Target, a DUF2188 domain-containing protein from Bacteria: MNKPNIHVVRKEDKWAVKRENVNGYAATFDTQADADECGRKLAKQDGVEFYLHGEDGSIRLRDSYGNDPRDVPG
Starting binder, a nanobody numbered sequentially from its first residue: QVQLQESGGGLEQPGGSLRLSCATSGVISSFEAMGWYRQAPGKQRELVATFTPNGFLNYADFVEGRFTISRDNAKNTVYLQMNGLRPEDTAVYYCHAQRLGGGGIEAYHYWGQGTQVTVSS

Structure prediction before any mutation:
């Protein structure tokens, strides 16, 4: 029912965009910056949480995009 | 104050299995992430496996399907089932927990004392 949250994680020598509880990756990139950009677009589009992981695997930040859209520009 | 206590380490032969346990004084769902890291002599601490309370799982590439992280929320315990052990898995294994501060940026890390896993060749 709820759309899965989005994570950006290090995988081998690349960075992967992965949805929670979905097999496989939505995309892979050579840089964290590109994966971050892609992952945030998906999280904004789906209205879910975005998690950016560091090279050590720990979460560096969480941004919520499932916020109330009361101030959405017309 | 968060306390993490590992157990279950020991000596094993290649191809063997061990199950590590991490008892926590905190409620598991109160952490942003929990998991396992390891450190071999002369190497940097590296991720083994981590999970978030909402079900995200992340395994290091070297795990190659051999290890499984799990939890028992009623016992406030996190597990690492290690199968197909190899000599290169020899390390001190640390339980890890993480919280994020307001705004989702500031990280607070909690570590156990570690449990030794030794795989002979």
């Amino acid at each position: 029912m709820n759309k899965p949250n989005i994570h950006v994680v290090r995988k081998e020598d690349k960075w992967a965009v992965k949805r929670e509880n979905v097999n496989g990756y939505a995309a892979t990139f050579d840089t964290q910056a590109d994966a971050d950009e892609c992952g945030r677009k998906l999280a904004k589009q789906d209205g879910v949480e975005f998690y950016l992981h560091g090279e050590d695997g720990s979460i560096r930040l969480r941004d919520s995009y499932g916020n109330d859209p009361r101030d959405v520009p017309g | 104050q968060v306390q993490l206590q590992e157990s279950g380490g020991g000596l094993e032969q290649p191809g063997g299995s061990l199950r590590l346990s991490c008892a926590t004084s905190g409620v598991i769902s109160s952490f942003e992430a929990m998991g396992w890291y390891r450190q071999a002599p002369g190497k940097q601490r590296e991720l083994v496996a981590t999970f978030t309370p909402n079900g995200f799982l992340n395994y290091a590439d070297f795990v190659e399907g051999r290890f499984t992280i799990s939890r028992d929320n009623a016992k406030n315990t996190v597990y690492l089932q290690m199968n197909g052990l190899r000599p290169e898995d020899t390390a001190v294994y640390y339980c890890h927990a993480q919280r994020l501060g307001g705004g989702g940026i500031e990280a607070y890390h909690y570590w156990g004392q570690g449990t030794q896993v030794t795989v002979s060749s």

Every structure here, and every gain, loss or null result, is a computational estimate; nothing has been measured.

## Variant 1: H109→F

Problem: H109 sits in the binder's CDR3. Is binding lost when the substitution H109→F swaps its imidazole for a phenyl ring?

Solution: Yes, binding is predicted to decline, so the working design stays as it is. H109 only grazes the target's S58, whereas F109 packs against it. More contact comes with a poorer prediction, and the contacts don't explain why.

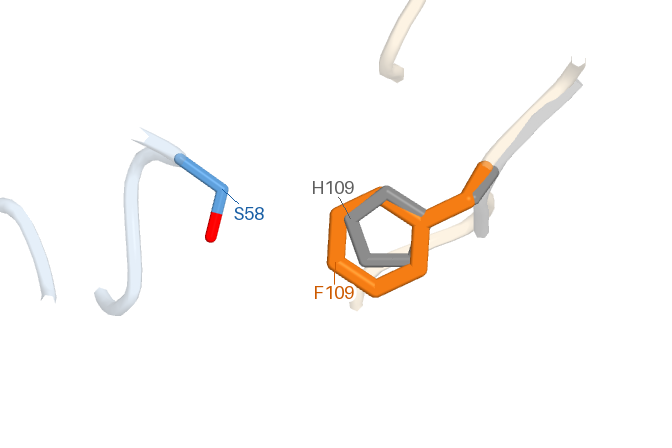
Close-up of H109→F near the target's S58, with the old side chain in gray, the new one in orange and the target in blue. These views use one predicted model apiece and draw its polar contacts as dashes; the text goes by what most predictions agree on, which may be fewer bonds.

## Variant 2: F56→H with G101→V

Problem: Two substitutions arrive together, F56→H in CDR2 and G101→V in CDR3. Should the pair be considered a gain-of-binding variant?

Solution: No, it is predicted to lose binding, and by a large margin; the working design is kept. F56 packs on the target's H7, V9, K18, E20 and H53, while G101 merely brushes R62. With both changed, the model settles on no reliable pose. Histidine is smaller and more polar than phenylalanine, which may weaken that packing, but V101 could share the blame.

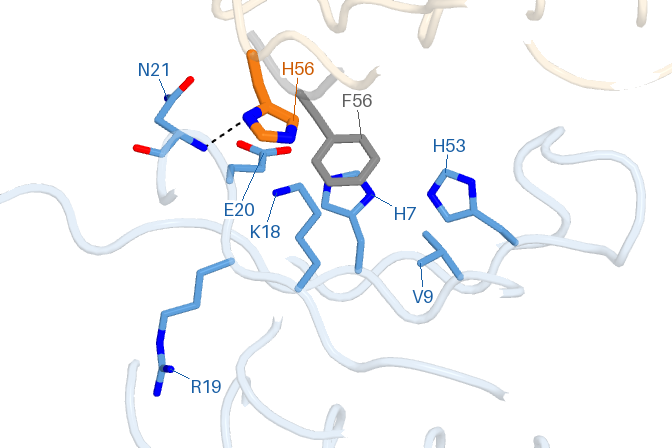
Close-up of F56→H, with the target's H7, V9, K18, R19, E20, N21 and H53.

## Variant 3: N54→T

Problem: N54 is in CDR2. What is the expected binding outcome of N54→T relative to the working design?

Solution: Likely comparable, so the working design does not change. N54 lies near the target's N5, E20, N21 and Y51 without a firm contact. T54 hydrogen-bonds to E20, but elsewhere the binder's E32 stops packing on Y51. One plausible reading is that the gain and the loss roughly cancel.

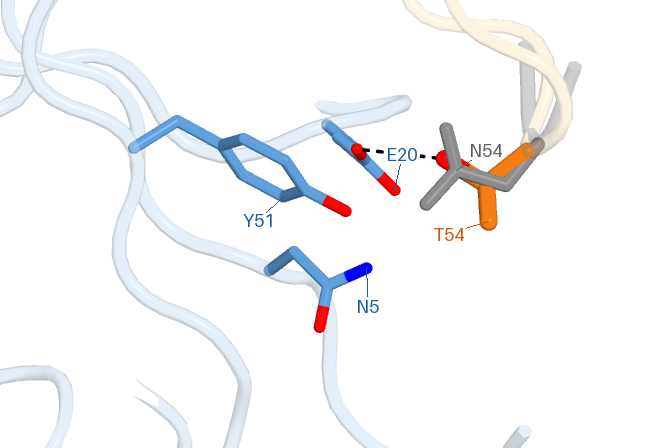
Close-up of N54→T, with the target's N5, E20 and Y51.

## Variant 4: L100→N

Problem: L100 is a greasy side chain in CDR3. Can the L100→N variant out-bind the working design?

Solution: No, it is predicted to fall far short, and L100 stays. The leucine packs on the target's R62; N100 holds no steady target contact, and nearby G104 loses its backbone-to-backbone hydrogen bond with R62. Asparagine is more polar and probably makes a poorer packing partner here.

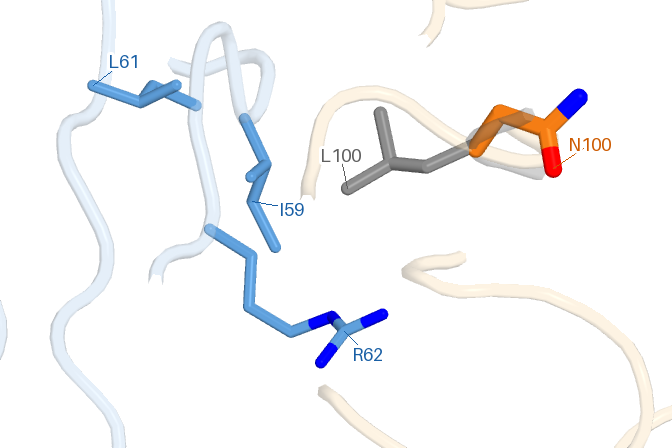
Close-up of L100→N, with the target's I59, L61 and R62.

## Variant 5: A33→L

Problem: A33 is a small residue in CDR1. Does A33→L turn this nanobody into a better or a worse binder?

Solution: A better binder, by prediction, and L33 is carried forward in the working design. A33 just touches the target's I59. L33 packs on both S58 and I59, and the binder's L47 now packs on G57. The larger side chain probably fills room that alanine leaves empty.

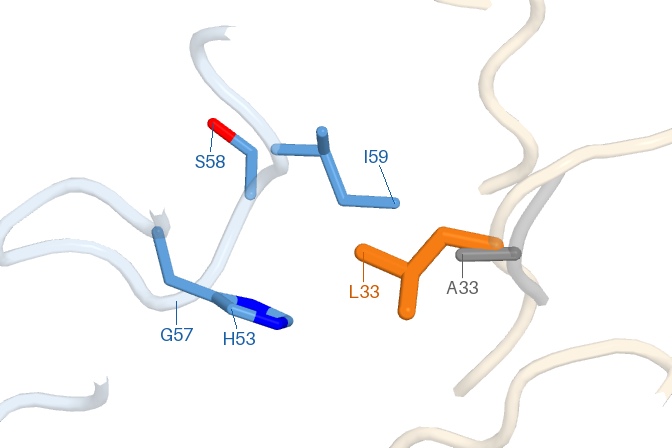
Close-up of A33→L, with the target's H53, G57, S58 and I59.

## Variant 6: F56→S with E106→D

Problem: F56→S in CDR2 is joined by E106→D in CDR3. Is binding lost with this pair?

Solution: Yes, a large decline is predicted, and neither substitution is kept. F56 packs on the target's H7, V9, K18 and E20. E106 packs on R60, forms a salt bridge with it and shares a backbone-to-backbone hydrogen bond. The variant yields no trustworthy pose. Serine has no ring to pack and aspartate is shorter than glutamate, so either could contribute; the pair cannot say which matters more.

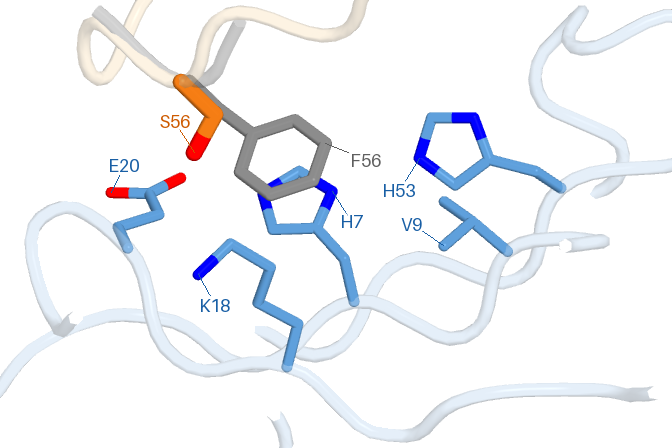
Close-up of F56→S, the variant laid onto the earlier design's pose, with the target's H7, V9, K18, E20 and H53.

## Variant 7: T52→S with G102→R

Problem: T52→S trims a CDR2 side chain while G102→R adds a long, charged one to CDR3. Should this be considered a gain-of-binding variant?

Solution: Yes, it is predicted to gain binding, and both substitutions enter the working design. Yet neither new side chain makes a firm target contact: S52 only skims E20, and R102 holds nothing steadily. The changes appear nearby. N54 and G55 each gain a backbone hydrogen bond to N21, and L33 now packs on H53 instead of S58. The contacts don't show which substitution is responsible.

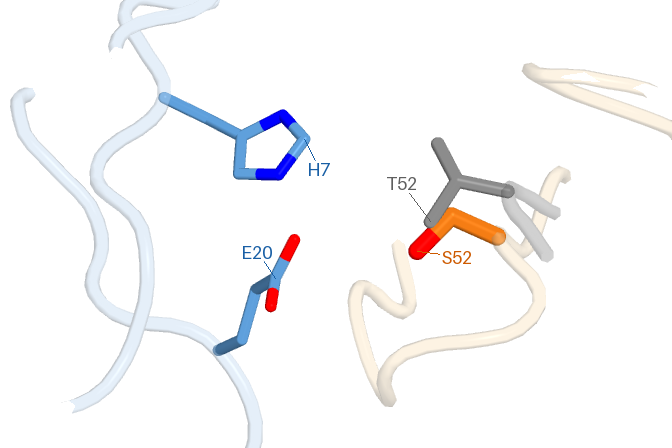
Close-up of T52→S, with the target's H7 and E20.

## Variant 8: F56→Y with G104→R

Problem: F56→Y adds a hydroxyl in CDR2, and G104→R adds a positive charge in CDR3. How should this variant compare with the working design?

Solution: Likely impaired, so both substitutions are dropped. Y56 keeps all of F56's packing, on H7, V9, K18, E20 and H53. R104 keeps the backbone bond with R62 and adds a salt bridge with the target's D63. Meanwhile, E106 loses its backbone bond to R60 and its packing there. That loss may outweigh the new salt bridge, but the two substitutions cannot be separated.

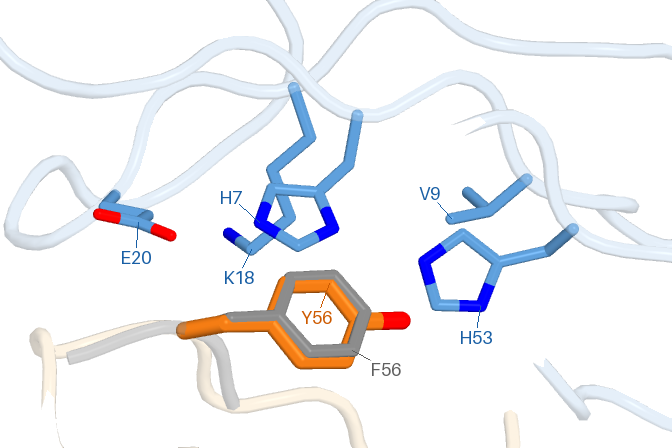
Close-up of F56→Y, with the target's H7, V9, K18, E20 and H53.

## Variant 9: F56→Q

Problem: Now F56 changes alone, to a flexible, polar side chain. Can the F56→Q variant out-bind the working design?

Solution: No, it is predicted to fall far short, and F56 remains. The phenylalanine's packing on H7, V9, K18, E20 and H53 has no dependable replacement, because the model finds no reliable pose. Glutamine lacks an aromatic ring, which probably matters on this surface.

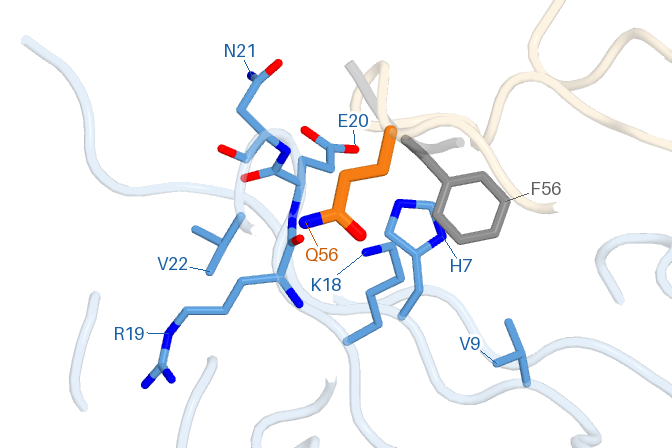
Close-up of F56→Q, the variant laid onto the earlier design's pose, with the target's H7, V9, K18, R19, E20, N21 and V22.

## Variant 10: L33→Q

Problem: L33, in CDR1, is greasy. Does L33→Q, similar in length but polar, make a better or a worse binder?

Solution: Neither; it is expected to stay comparable, and the working design keeps L33. Q33 still packs on I59 and hydrogen-bonds to the backbone of G57, but no longer packs on H53. Elsewhere, G55 loses its bond with N21, F56 its packing on H53, and D61 its salt bridge with K11. The new hydrogen bond may help offset these losses.

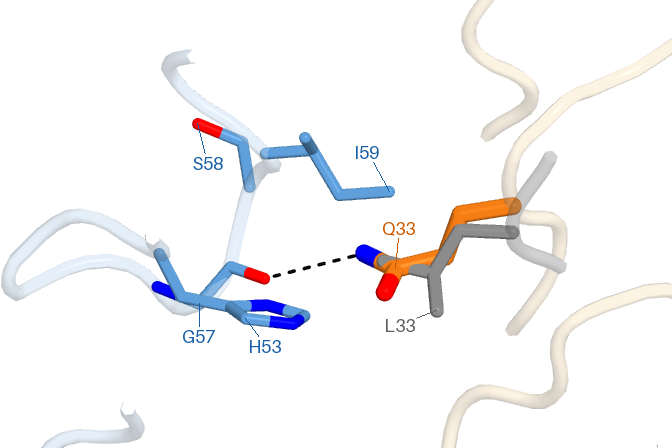
Close-up of L33→Q, with the target's H53, G57, S58 and I59.

## Variant 11: R102→G

Problem: R102 came into CDR3 alongside S52. Is binding lost when R102→G takes it back out?

Solution: No, binding is predicted to be preserved, at about the same level, and the working design retains R102. Neither residue makes a steady target contact. The arginine therefore seems to add little by itself, which suggests, without proving, that T52→S mattered more in the earlier pair.

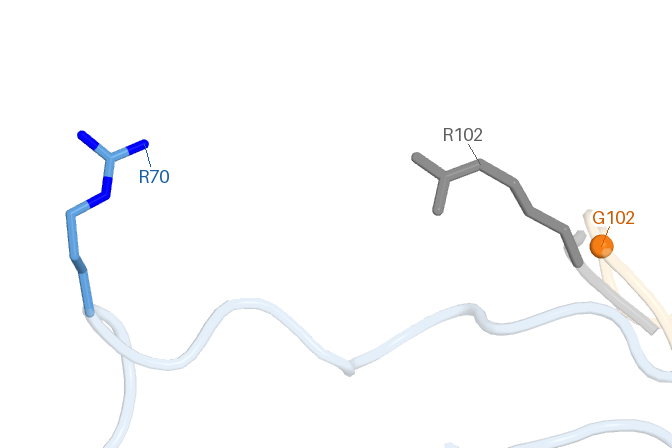
Close-up of R102→G, with the target's R70.

## Variant 12: G104→E

Problem: G104 lies in CDR3. Should G104→E, which adds a negative charge, be considered a gain-of-binding variant?

Solution: No, it is predicted to lose binding, and G104 stays. E104 keeps the backbone bond with R62 but brings its charge close to the target's D63, also negative; E32 stops packing on I59. Repulsion may contribute. It can't be the whole story at this position, since the oppositely charged R104 also came out worse, though alongside Y56.

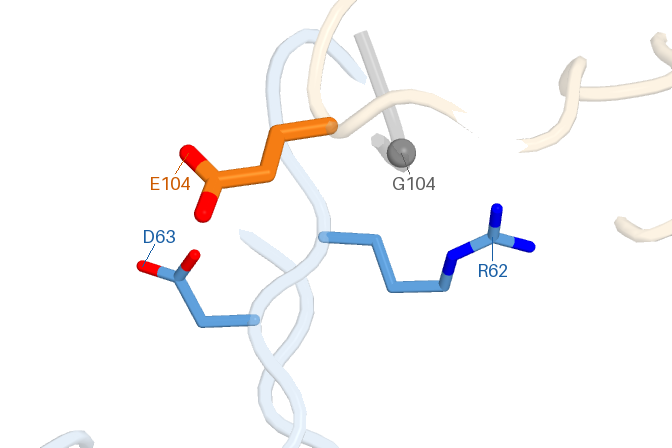
Close-up of G104→E, with the target's R62 and D63.

## Variant 13: N54→T

Problem: This CDR2 substitution returns, now with L33, S52 and R102 in place. What is the expected outcome of N54→T relative to the working design?

Solution: Likely improved, and T54 joins the working design. N54 offers a backbone hydrogen bond to N21. T54 keeps it and adds a hydrogen bond to E20. In the starting design the same new bond came with a loss at E32; here no contact is lost, which may be why the gain shows.

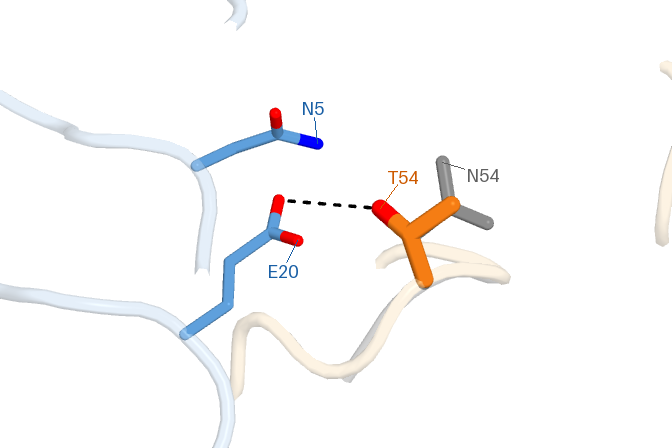
Close-up of N54→T, with the target's N5 and E20.

## Variant 14: G55→V with I105→M

Problem: G55→V adds bulk to CDR2, and I105→M reshapes a CDR3 side chain. Can this variant out-bind the working design?

Solution: No, it is predicted to fall short, and both substitutions are left behind. G55 shares a backbone-to-backbone bond with N21; V55 packs on N21 instead, and T54 loses its own backbone bond there. M105 skims R60 and L61 just as I105 does. The visible damage is around position 55, but I105→M has not been tested separately.

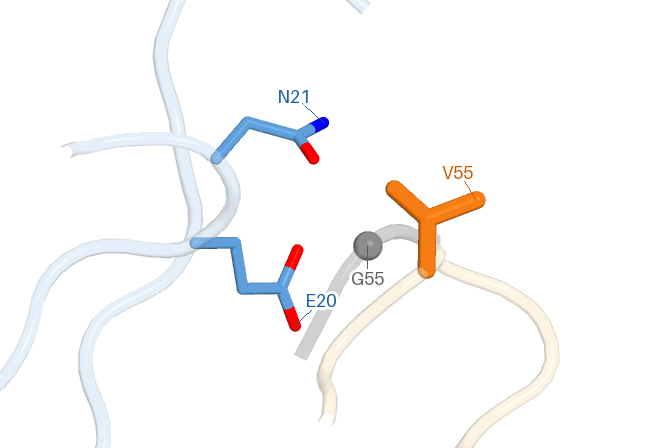
Close-up of G55→V, with the target's E20 and N21.

## Variant 15: F56→W

Problem: If position 56 holds an aromatic ring, would a larger one do? Does F56→W give a better or a worse binder?

Solution: A worse binder, by a large predicted margin, so F56 stays. W56 packs on the same five residues, H7, V9, K18, E20 and H53. Around it, however, L33 loses its packing on H53, and T54 and G55 lose their backbone bonds to N21. Tryptophan's extra size may disturb these neighbors.

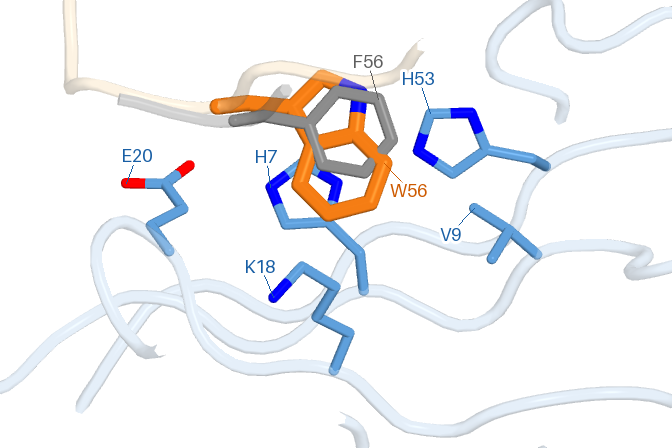
Close-up of F56→W, with the target's H7, V9, K18, E20 and H53.

## Variant 16: L100→W

Problem: L100 packs in CDR3. Is binding lost when L100→W makes that side chain larger and aromatic?

Solution: Yes, binding is predicted to decline, and L100 is kept. Leucine packs on I59 and R62; W100 reaches R60 and L61 as well. But E32 loses its packing on I59, and G104 and E106 lose their backbone bonds to R62 and R60. The wider packing probably doesn't repay those losses.

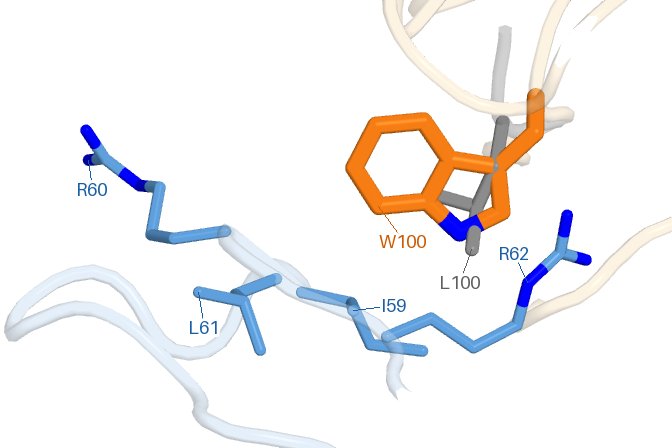
Close-up of L100→W, with the target's I59, R60, L61 and R62.

## Variant 17: S52→D with N58→S

Problem: Two CDR2 positions change, S52→D and N58→S. Should the result be considered a gain-of-binding variant?

Solution: No, a large loss of binding is predicted, and neither substitution is adopted. D52 places a negative charge near the target's E20, also negative. S58 makes no steady contact, whereas N58 hydrogen-bonds to K11. L47 also stops packing on G57. Repulsion and the missing bond could both contribute, in unknown shares.

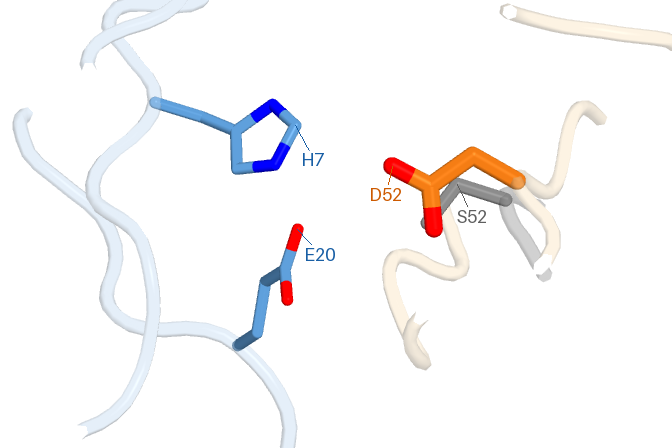
Close-up of S52→D, with the target's H7 and E20.

## Variant 18: G103→N

Problem: G103 is in CDR3. What is the expected binding outcome of G103→N relative to the working design?

Solution: Likely comparable, so G103 stays. Both residues only skim the target's R62, and no other contact changes, in keeping with the flat prediction.

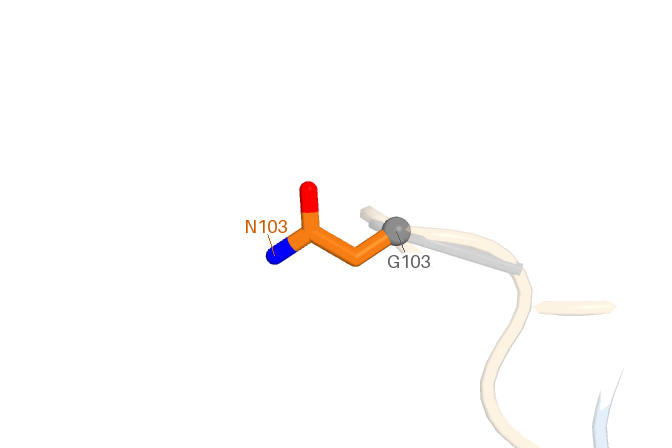
Close-up of G103→N, where no target residue is close enough to be drawn.

## What this target wants from a binder

The best design overall carries A33→L, T52→S, N54→T and G102→R, and is predicted to bind far better than the start.

Final design: QVQLQESGGGLEQPGGSLRLSCATSGVISSFELMGWYRQAPGKQRELVATFSPTGFLNYADFVEGRFTISRDNAKNTVYLQMNGLRPEDTAVYYCHAQRLGRGGIEAYHYWGQGTQVTVSS

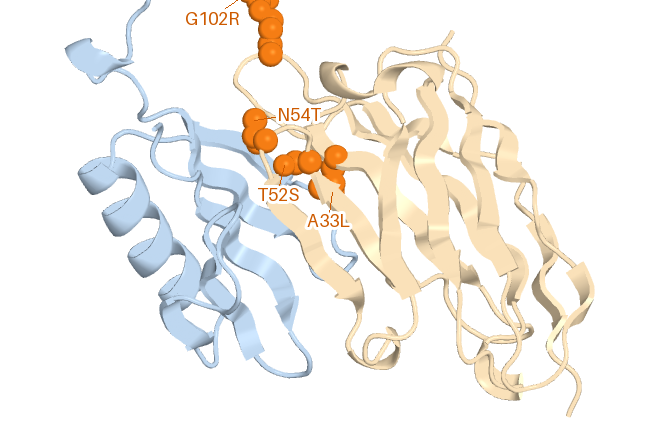
The whole final complex, target in pale blue and binder in pale orange, with the side chains that differ from the start as orange spheres.

The predictions favor phenylalanine at position 56, packed on H7, V9, K18, E20 and H53. Glutamine and tryptophan each fare far worse alone; histidine, serine and tyrosine also fare worse, though each with a second substitution. An aromatic ring helps explain the preference, but keeping the contacts is not enough.

Around it, position 54 favors threonine, which can bond to E20 while its backbone holds N21. Glycine at 55 looks worth keeping for its own bond to N21, and asparagine at 58 for its bond to K11, although both were tested only in pairs. An acid at 52, near E20, looks unwise, with the same caution.

In CDR1, position 33 favors a side chain larger than alanine; leucine and glutamine score alike. In CDR3, position 100 favors leucine, with both a polar and a bulkier replacement predicted worse. Glycine suits 104, where an added negative charge hurts and a positive one, tested in company, does no better. H109 is best left alone, for reasons the contacts don't reveal. Positions 102 and 103 look tolerant.

E32 and E106 offer negative charge to the target's R62 and R60, a sensible match to preserve, though E32 was never varied and E106 only alongside F56. The broader lesson is to judge a substitution by what its neighbors lose as well as by what it touches.